# Substitutions in a nanobody against a Salinicoccus DNA-binding protein

The target is a DNA-binding protein from Salinicoccus: MPMFVAENEEQLLEVFKKVAKQIQPHQEKDERLYLSVKDFAKDTGISETFLRTHILYDDRFKRFVSQIDRKIYIKRHEGRRALEKIMDDYRR

The starting nanobody, numbered sequentially along its chain: QVQLQESGGGLVQAGGSLRLSCAASGISIKENLLAWYRQTPGKQRERIAIIRHLGYTSYVDSVKGRFTISRDDAKNTMYLQMNSLIPEDTAVYYCNLIEVSGDYAEDFWGRGTQVTVSS

Predicted structure:
Amino acid sequence: MPMFVAENEEQLLEVFKKVAKQIQPHQEKDERLYLSVKDFAKDTGISETFLRTHILYDDRFKRFVSQIDRKIYIKRHEGRRALEKIMDDYRR
Amino acid sequence: QVQLQESGGGLVQAGGSLRLSCAASGISIKENLLAWYRQTPGKQRERIAIIRHLGYTSYVDSVKGRFTISRDDAKNTMYLQMNSLIPEDTAVYYCNLIEVSGDYAEDFWGRGTQVTVSS
């Protein structure tokens, strides 16, 4: 996902993700189906602030968000796919 | 104590306009998400407009082109400009502030203001 905002934060996160995968290819699987906002940010490389302000209430994403006792849970894989489509809009 | 106070509701003839205001106290609207909901008797409350941080907006189809949500962070106030009103817009309108902090979200609600559109 190329891009302008990514020249700082997203590009750095993308590089870290690639390096982490190369260094630890045998890391134990994380099979969690739902992630917190914090863990979803770590899992995708997108900042918590951007998620809170731009993503969580986007109509294409919010269907994959649940709240239990005010805590936010994001469907990990469906949320990741929706995020990718939404981030394409911010590239332009 | 967080309070949201709607104003600007009332009776209006079809084709007319109203501007609703929602004044917040006890919390800043800056950096928070704001929405308008409406509810007719016997139906669930429906979100009709939302305005995000940085001013991004979205609307349900039934109000697109007729209603405009806006925010004035300096006045700590949100607005809903309602144009070309039709009797189907008759409802109680609620303002909603959504505070997202960390892994949590909390909703704050106004008491609602009645809008009645006569034919």

Every structure here, and every gain or loss in binding, is a computational estimate rather than a measurement.

## Variant 1: L33I+L54A+E106D

When L33I+L54A+E106D is introduced, the modelled complex is tighter than with the starting design. All three positions keep their partners: I33 in CDR1 lies against target Y57, A54 in CDR2 against target H54, and D106 in CDR3 forms a salt bridge with target R70.

The new contacts come from binder R52, which now meets target Y57 and pairs with the negative charge of target D58. They may explain the gain, though no single substitution can be credited. This variant becomes the current lead.

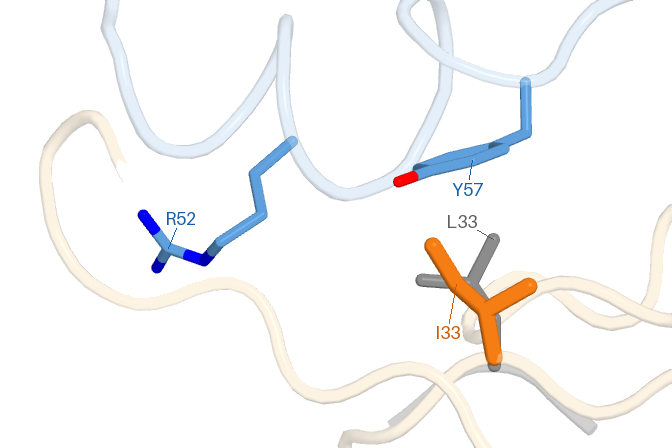
L33I beside target R52 and Y57, with the old side chain gray, the new one orange and target residues blue. In every panel, a dashed line is a polar contact in that particular model; some don't hold up in repeat predictions, and the text doesn't count them.

## Variant 2: Y56Q+D106E

For Y56Q+D106E, the predicted result is a loss of binding relative to the current lead. Binder Y56 only grazes target Y90, whereas Q56 hydrogen bonds to it, and E106 keeps the salt bridge to target R70. However, binder R52 shifts its hydrogen bond from the backbone of target H54 to that of Y57 and loses its salt bridge to D58. This rearrangement may outweigh the new bond, and neither substitution is kept.

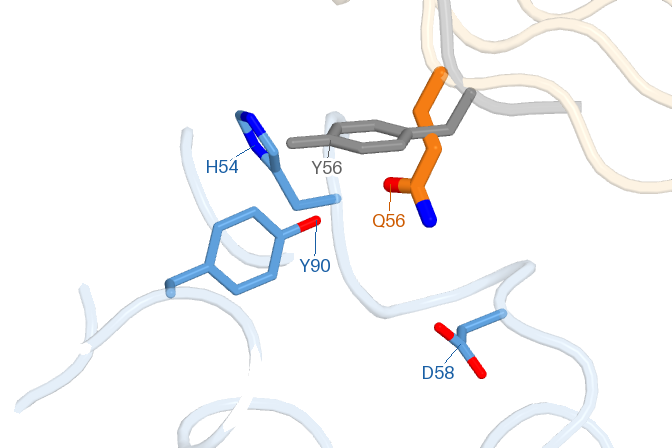
Y56Q with target H54, D58 and Y90.

## Variant 3: I98L+D107E

The I98L+D107E variant is expected to bind far less avidly than the current lead. Leucine at binder position 98 still rests on target Y57, E107 gives up a marginal contact with target Q67, and binder A54 leaves target H54. Leucine branches farther from the backbone than isoleucine and may fit differently, but these modest changes do not explain so large a loss.

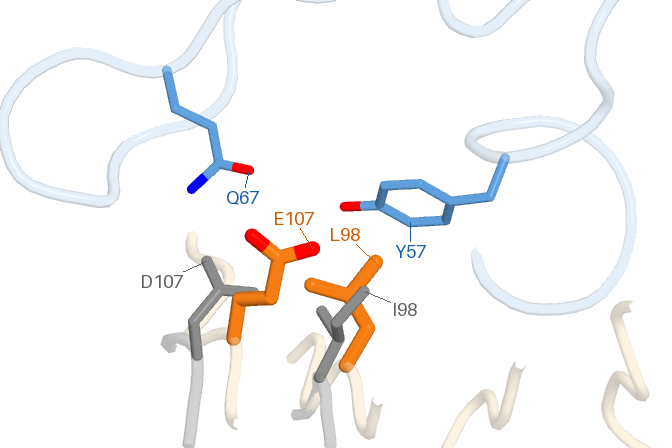
I98L+D107E near target Y57 and Q67.

## Variant 4: I98V+Y104L

In silico, the affinity of I98V+Y104L falls far below that of the current lead. The partners stay the same: target Y57 for binder position 98, and target R70 and K71 for position 104. Binder H53 replaces A54 against target H54. Both new side chains are smaller, and leucine lacks the aromatic face that suits arginine and lysine, so the packing may be poorer.

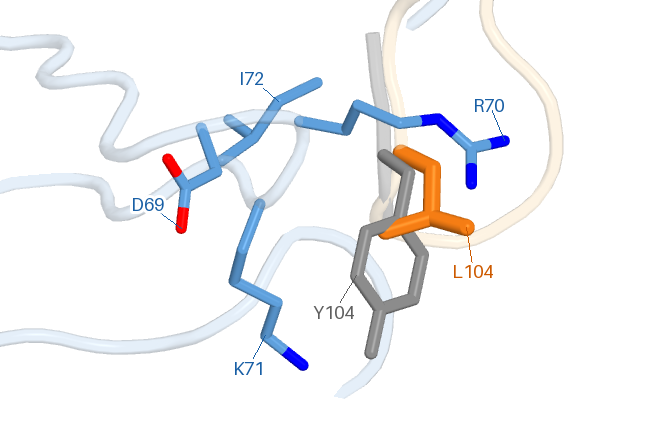
Y104L with target D69, R70, K71 and I72.

## Variant 5: I98V+G102A+Y104T

On this prediction, I98V+G102A+Y104T would make binding much weaker. In the current lead, I98 meets target Y57, G102 brushes target V37, and Y104 lies along target R70 and K71. The variant cannot be placed reliably on the target, so its contacts are unknown. Shrinking two packing residues while removing a flexible glycine could plausibly disturb CDR3.

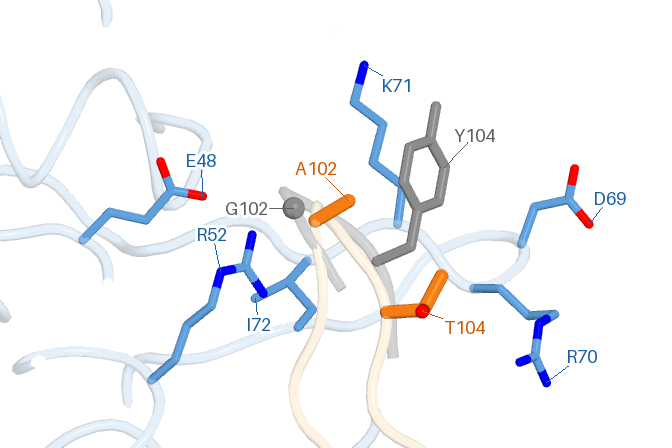
G102A+Y104T with target E48, R52 and D69 through I72.

## Variant 6: I50S+I98M

The predicted effect of I50S+I98M is that binding gets much weaker. Both binder isoleucines press against target Y57 in the current lead. M98 still reaches that ring, but the small, polar S50 has no lasting contact, and binder R52 also loses its packing there. A thinner nonpolar cover around target Y57 is a reasonable explanation.

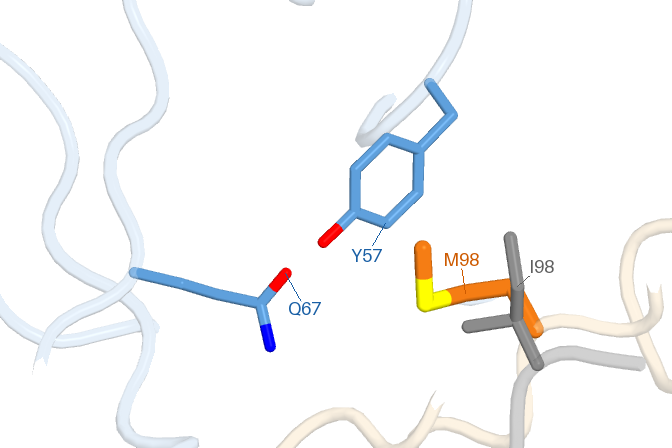
I98M beside target Y57 and Q67.

## Variant 7: S58T+I98L+V100G

When S58T+I98L+V100G is introduced, the complex is predicted to be far weaker. In the current lead, S58 hydrogen bonds to target D59, I98 touches target Y57, and V100 spans target R52 and Y57. No dependable arrangement emerges for the variant. Glycine removes the valine side chain and loosens the backbone, which may contribute, but the three effects cannot be separated.

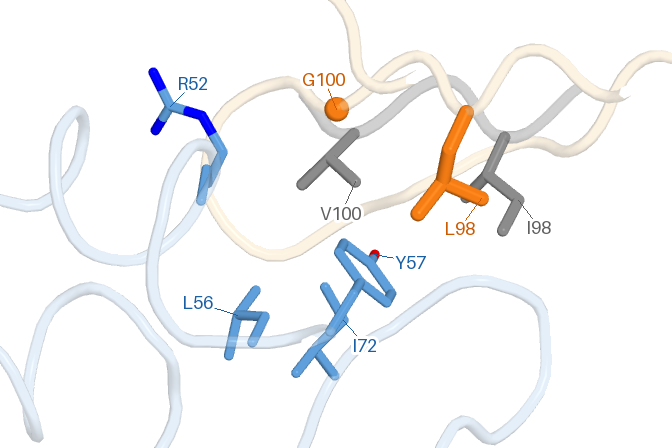
I98L+V100G with target R52, L56, Y57 and I72.

## Variant 8: D103W+D107H

For D103W+D107H, the computed result is a large loss of binding relative to the current lead. Binder D107 only skims target Q67, but D103 is closely engaged. It sits against target S36 and K71, hydrogen bonds to the backbone of V37 and K38, and pairs its own backbone with that of I72.

A small carboxylate is well suited to accepting bonds from backbone amides, a job that bulky tryptophan cannot do. This explanation remains an inference, since the variant's placement is uncertain.

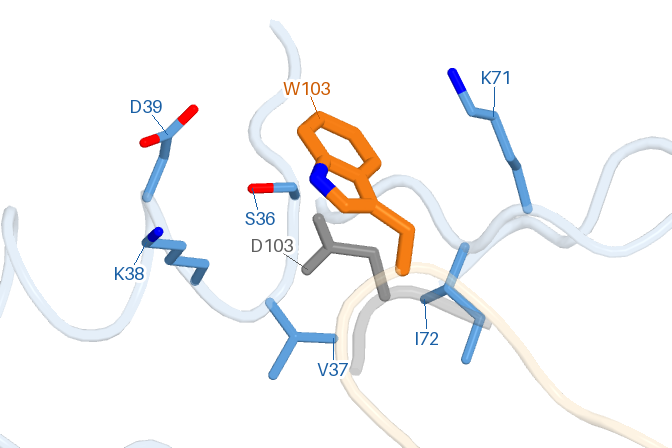
D103W with target S36 through D39, K71 and I72.

## Variant 9: R52F+H53A+Y56F

The R52F+H53A+Y56F variant is predicted to bind much less avidly than the current lead. Binder F52 lies against target T53, H54 and Y57, but cannot make arginine's salt bridge to target D58 or its hydrogen bond to the H54 backbone. A53 retains little of histidine's contact with target T53, while F56 stays at the fringe of target Y90.

Binder I50 also loses target Y57, and binder S58 loses target D59, suggesting a poorer fit across CDR2.

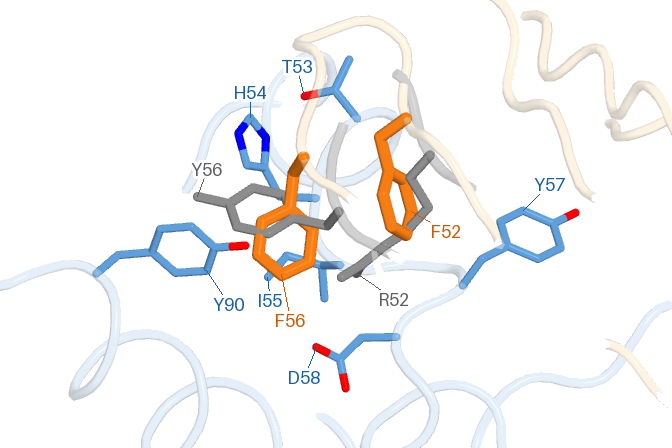
R52F+Y56F with target T53, H54, I55, Y57, D58 and Y90.

## Variant 10: I50V+A105R

The computed affinity of I50V+A105R drops sharply relative to the current lead. Before the change, binder I50 contacts target Y57, while A105 nestles against target I72 and uses its backbone to hydrogen bond with target Q67 and R70. The variant has no trustworthy bound model. Arginine might crowd this close approach or be repelled by target R70, and valine offers target Y57 less surface.

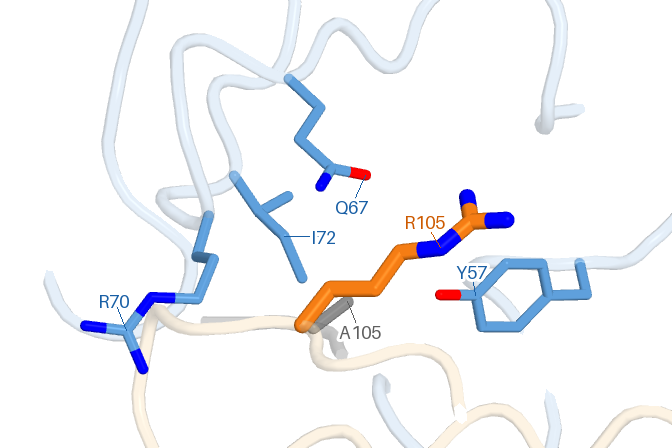
A105R with target Y57, Q67, R70 and I72.

## Variant 11: H53V+D107H

According to the prediction, H53V+D107H would make binding stronger. V53 takes over histidine's packing against target T53, and H107 lightly touches target Y57 as well as Q67. Elsewhere, binder E31 gains a salt bridge and a backbone hydrogen bond with target R52, and binder R52 gains a hydrogen bond to target Y90. These may outweigh the lost bond between binder S58 and target D59.

Both substitutions join the current lead. Since D107H is tolerated here, D103W looks the likelier source of trouble in variant 8.

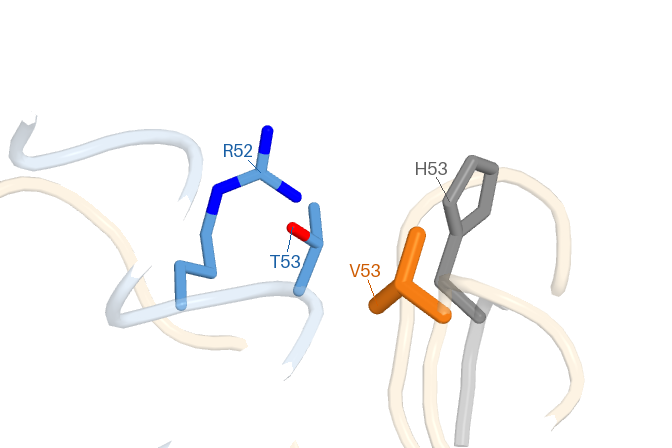
H53V beside target R52 and T53.

## Variant 12: I98P+D106A

The expected effect of I98P+D106A is that binding gets far weaker. P98 still meets target Y57, but A106 cannot form the salt bridge to target R70 and hardly reaches it. Binder E31 also loses its bonds to target R52, and binder R52 comes off target Y57. New packing on target T53, H54 and L56 apparently does not make up for the lost charge pairs, and proline may also distort the CDR3 backbone.

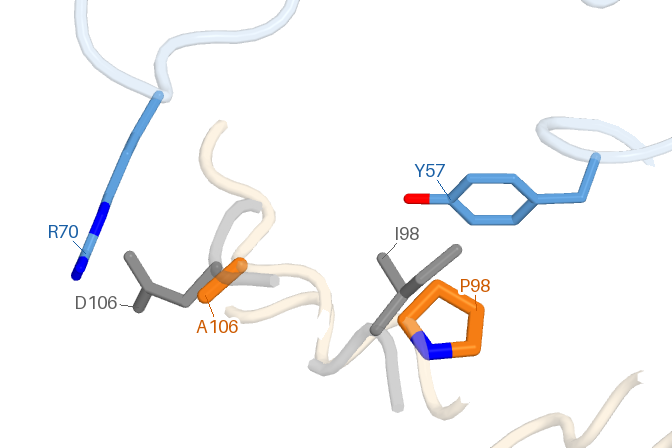
I98P+D106A with target Y57 and R70.

## Variant 13: I98Q+D106G

With I98Q+D106G introduced, the modelled complex is much weaker. A polar amide replaces the hydrocarbon that faces target Y57 in the current lead, and glycine removes the charge that pairs with target R70. Either could be costly, but the variant's position is too uncertain to show which contacts survive.

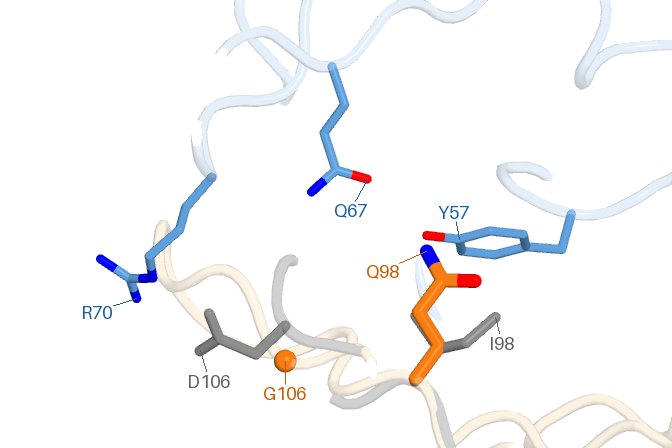
I98Q+D106G laid onto the earlier design's pose, with target Y57, Q67 and R70.

## Variant 14: I50L+Y104R

For I50L+Y104R, predicted binding shows a large loss relative to the current lead. L50 keeps the contact with target Y57. R104 gains a hydrogen bond to the backbone of target D69, but gives up tyrosine's contact with target K71 and brings a positive charge close to target R70. Binder D106 also stops packing against that arginine. Repulsion may add to the cost of losing the aromatic ring, which the leucine and threonine variants also lack.

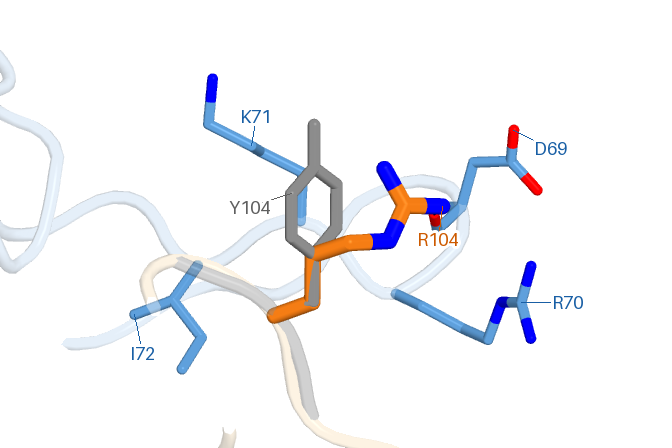
Y104R with target D69, R70, K71 and I72.

## Variant 15: S28T+R52L

The S28T+R52L variant is expected to bind more avidly than the current lead. Binder position 28 makes no consistent contact before or after. At position 52, arginine's salt bridge to target D58 and hydrogen bonds to target H54 and Y90 give way to leucine packing against target H54, Y57 and D58. Binder S58 regains its bond to target D59.

Polar contacts carry a cost in displaced water, so a compact nonpolar group may serve better here, whereas the phenylalanine of variant 9 may be too bulky. Neither substitution is tested alone, and both enter the current lead.

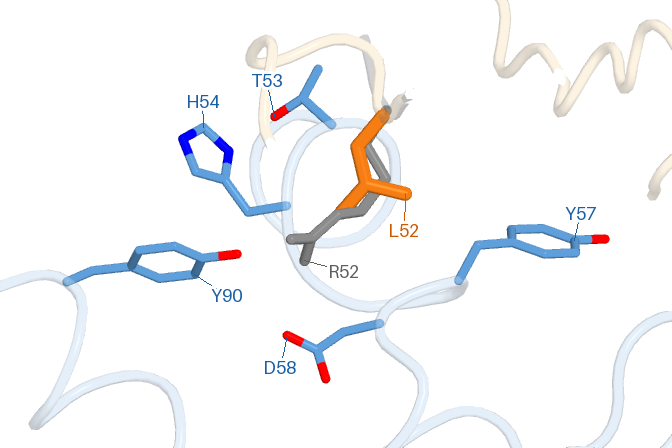
R52L with target T53, H54, Y57, D58 and Y90.

## Variant 16: A54Y+A105V

In silico, the affinity of A54Y+A105V declines relative to the current lead. Y54 stays on target H54 and adds packing and a hydrogen bond with target Y90, but loses alanine's backbone bond to target T53. V105 adds packing on target Q67 and R70 and keeps the backbone bond to R70, yet loses the one to Q67. At both sites, extra bulk seems to come at the expense of backbone hydrogen bonding.

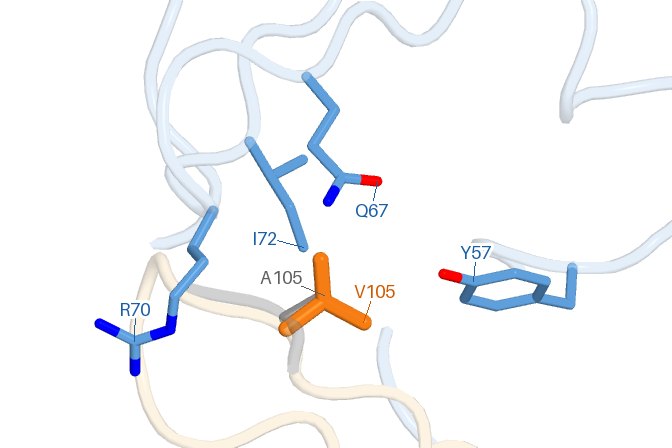
A105V with target Y57, Q67, R70 and I72.

## Variant 17: L52R+Y56L

On this prediction, L52R+Y56L would make binding weaker. Binder R52 recovers its salt bridge to target D58 and its bond to the backbone of target H54, in place of leucine's packing on that histidine. L56 engages target Y90 more fully than tyrosine does, and binder R47 gains contact with target K62. These added contacts do not explain the loss, although it agrees with a preference for leucine at position 52.

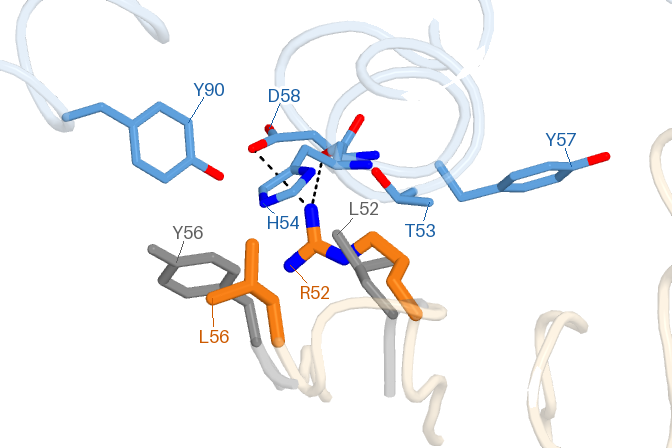
L52R+Y56L with target T53, H54, Y57, D58 and Y90.

## Variant 18: I33Y+Y56F+S58W

The modelled effect of I33Y+Y56F+S58W is that binding gets much weaker. Y33 keeps the contact with target Y57 and adds packing and a hydrogen bond with target R52. F56 settles against target H54 and Y90, where tyrosine only grazes Y90. W58 lies on target D58, giving up serine's hydrogen bond to target D59. Crowding by the larger rings is possible, but the contacts alone do not account for the size of the loss.

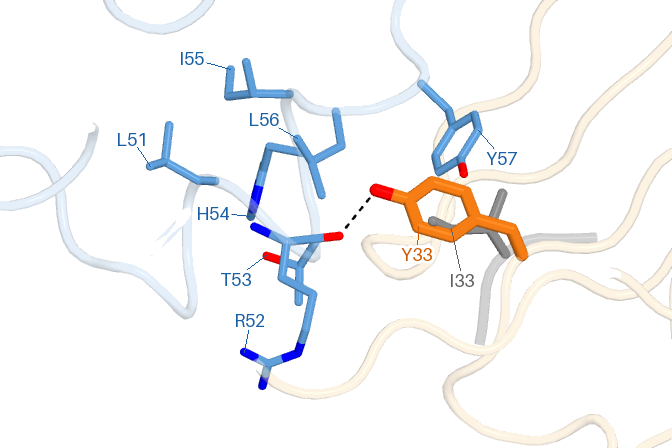
I33Y with target L51 through Y57.

## The final design and what the target wants

The best design is variant 15, which carries S28T+L33I+R52L+H53V+L54A+E106D+D107H. It has a confidently modelled interface and is predicted to bind far better than the starting nanobody.

Its sequence is: QVQLQESGGGLVQAGGSLRLSCAASGITIKENILAWYRQTPGKQRERIAIILVAGYTSYVDSVKGRFTISRDDAKNTMYLQMNSLIPEDTAVYYCNLIEVSGDYADHFWGRGTQVTVSS

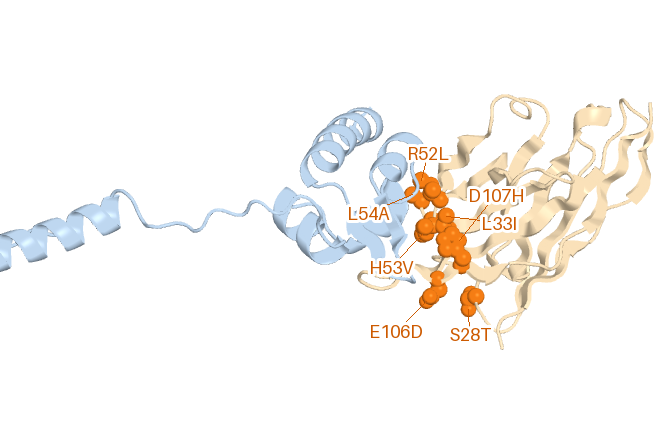
The whole final complex, with the target pale blue, the binder pale orange and the side chains that differ from the start as orange spheres.

Because substitutions always come in groups, the preferences at individual positions are inferences. The predictions favor medium-sized, branched nonpolar side chains around target Y57, supplied by binder I33, I50, L52 and I98. Beside them, they favor V53 against target T53, V100 against target R52, and a small A54 whose backbone can bond to target T53.

Along target R70 through I72, they favor a CDR3 with a compact acid at 103, tyrosine at 104, alanine at 105 and an acid at 106 to pair with R70. Further polar links join binder E31 to target R52, and binder R47 and S58 to target D59.

The predictions disfavor replacing binder I50, I98 or Y104, since every variant that does so fares far worse, even when the change is conservative. Variants that replace Y56 also lose, despite its marginal contact. Other things to avoid are positive charge beside target R70, removal of the acid at binder position 106, and added bulk at 54, 103 or 105, where small side chains appear to let the two backbones meet.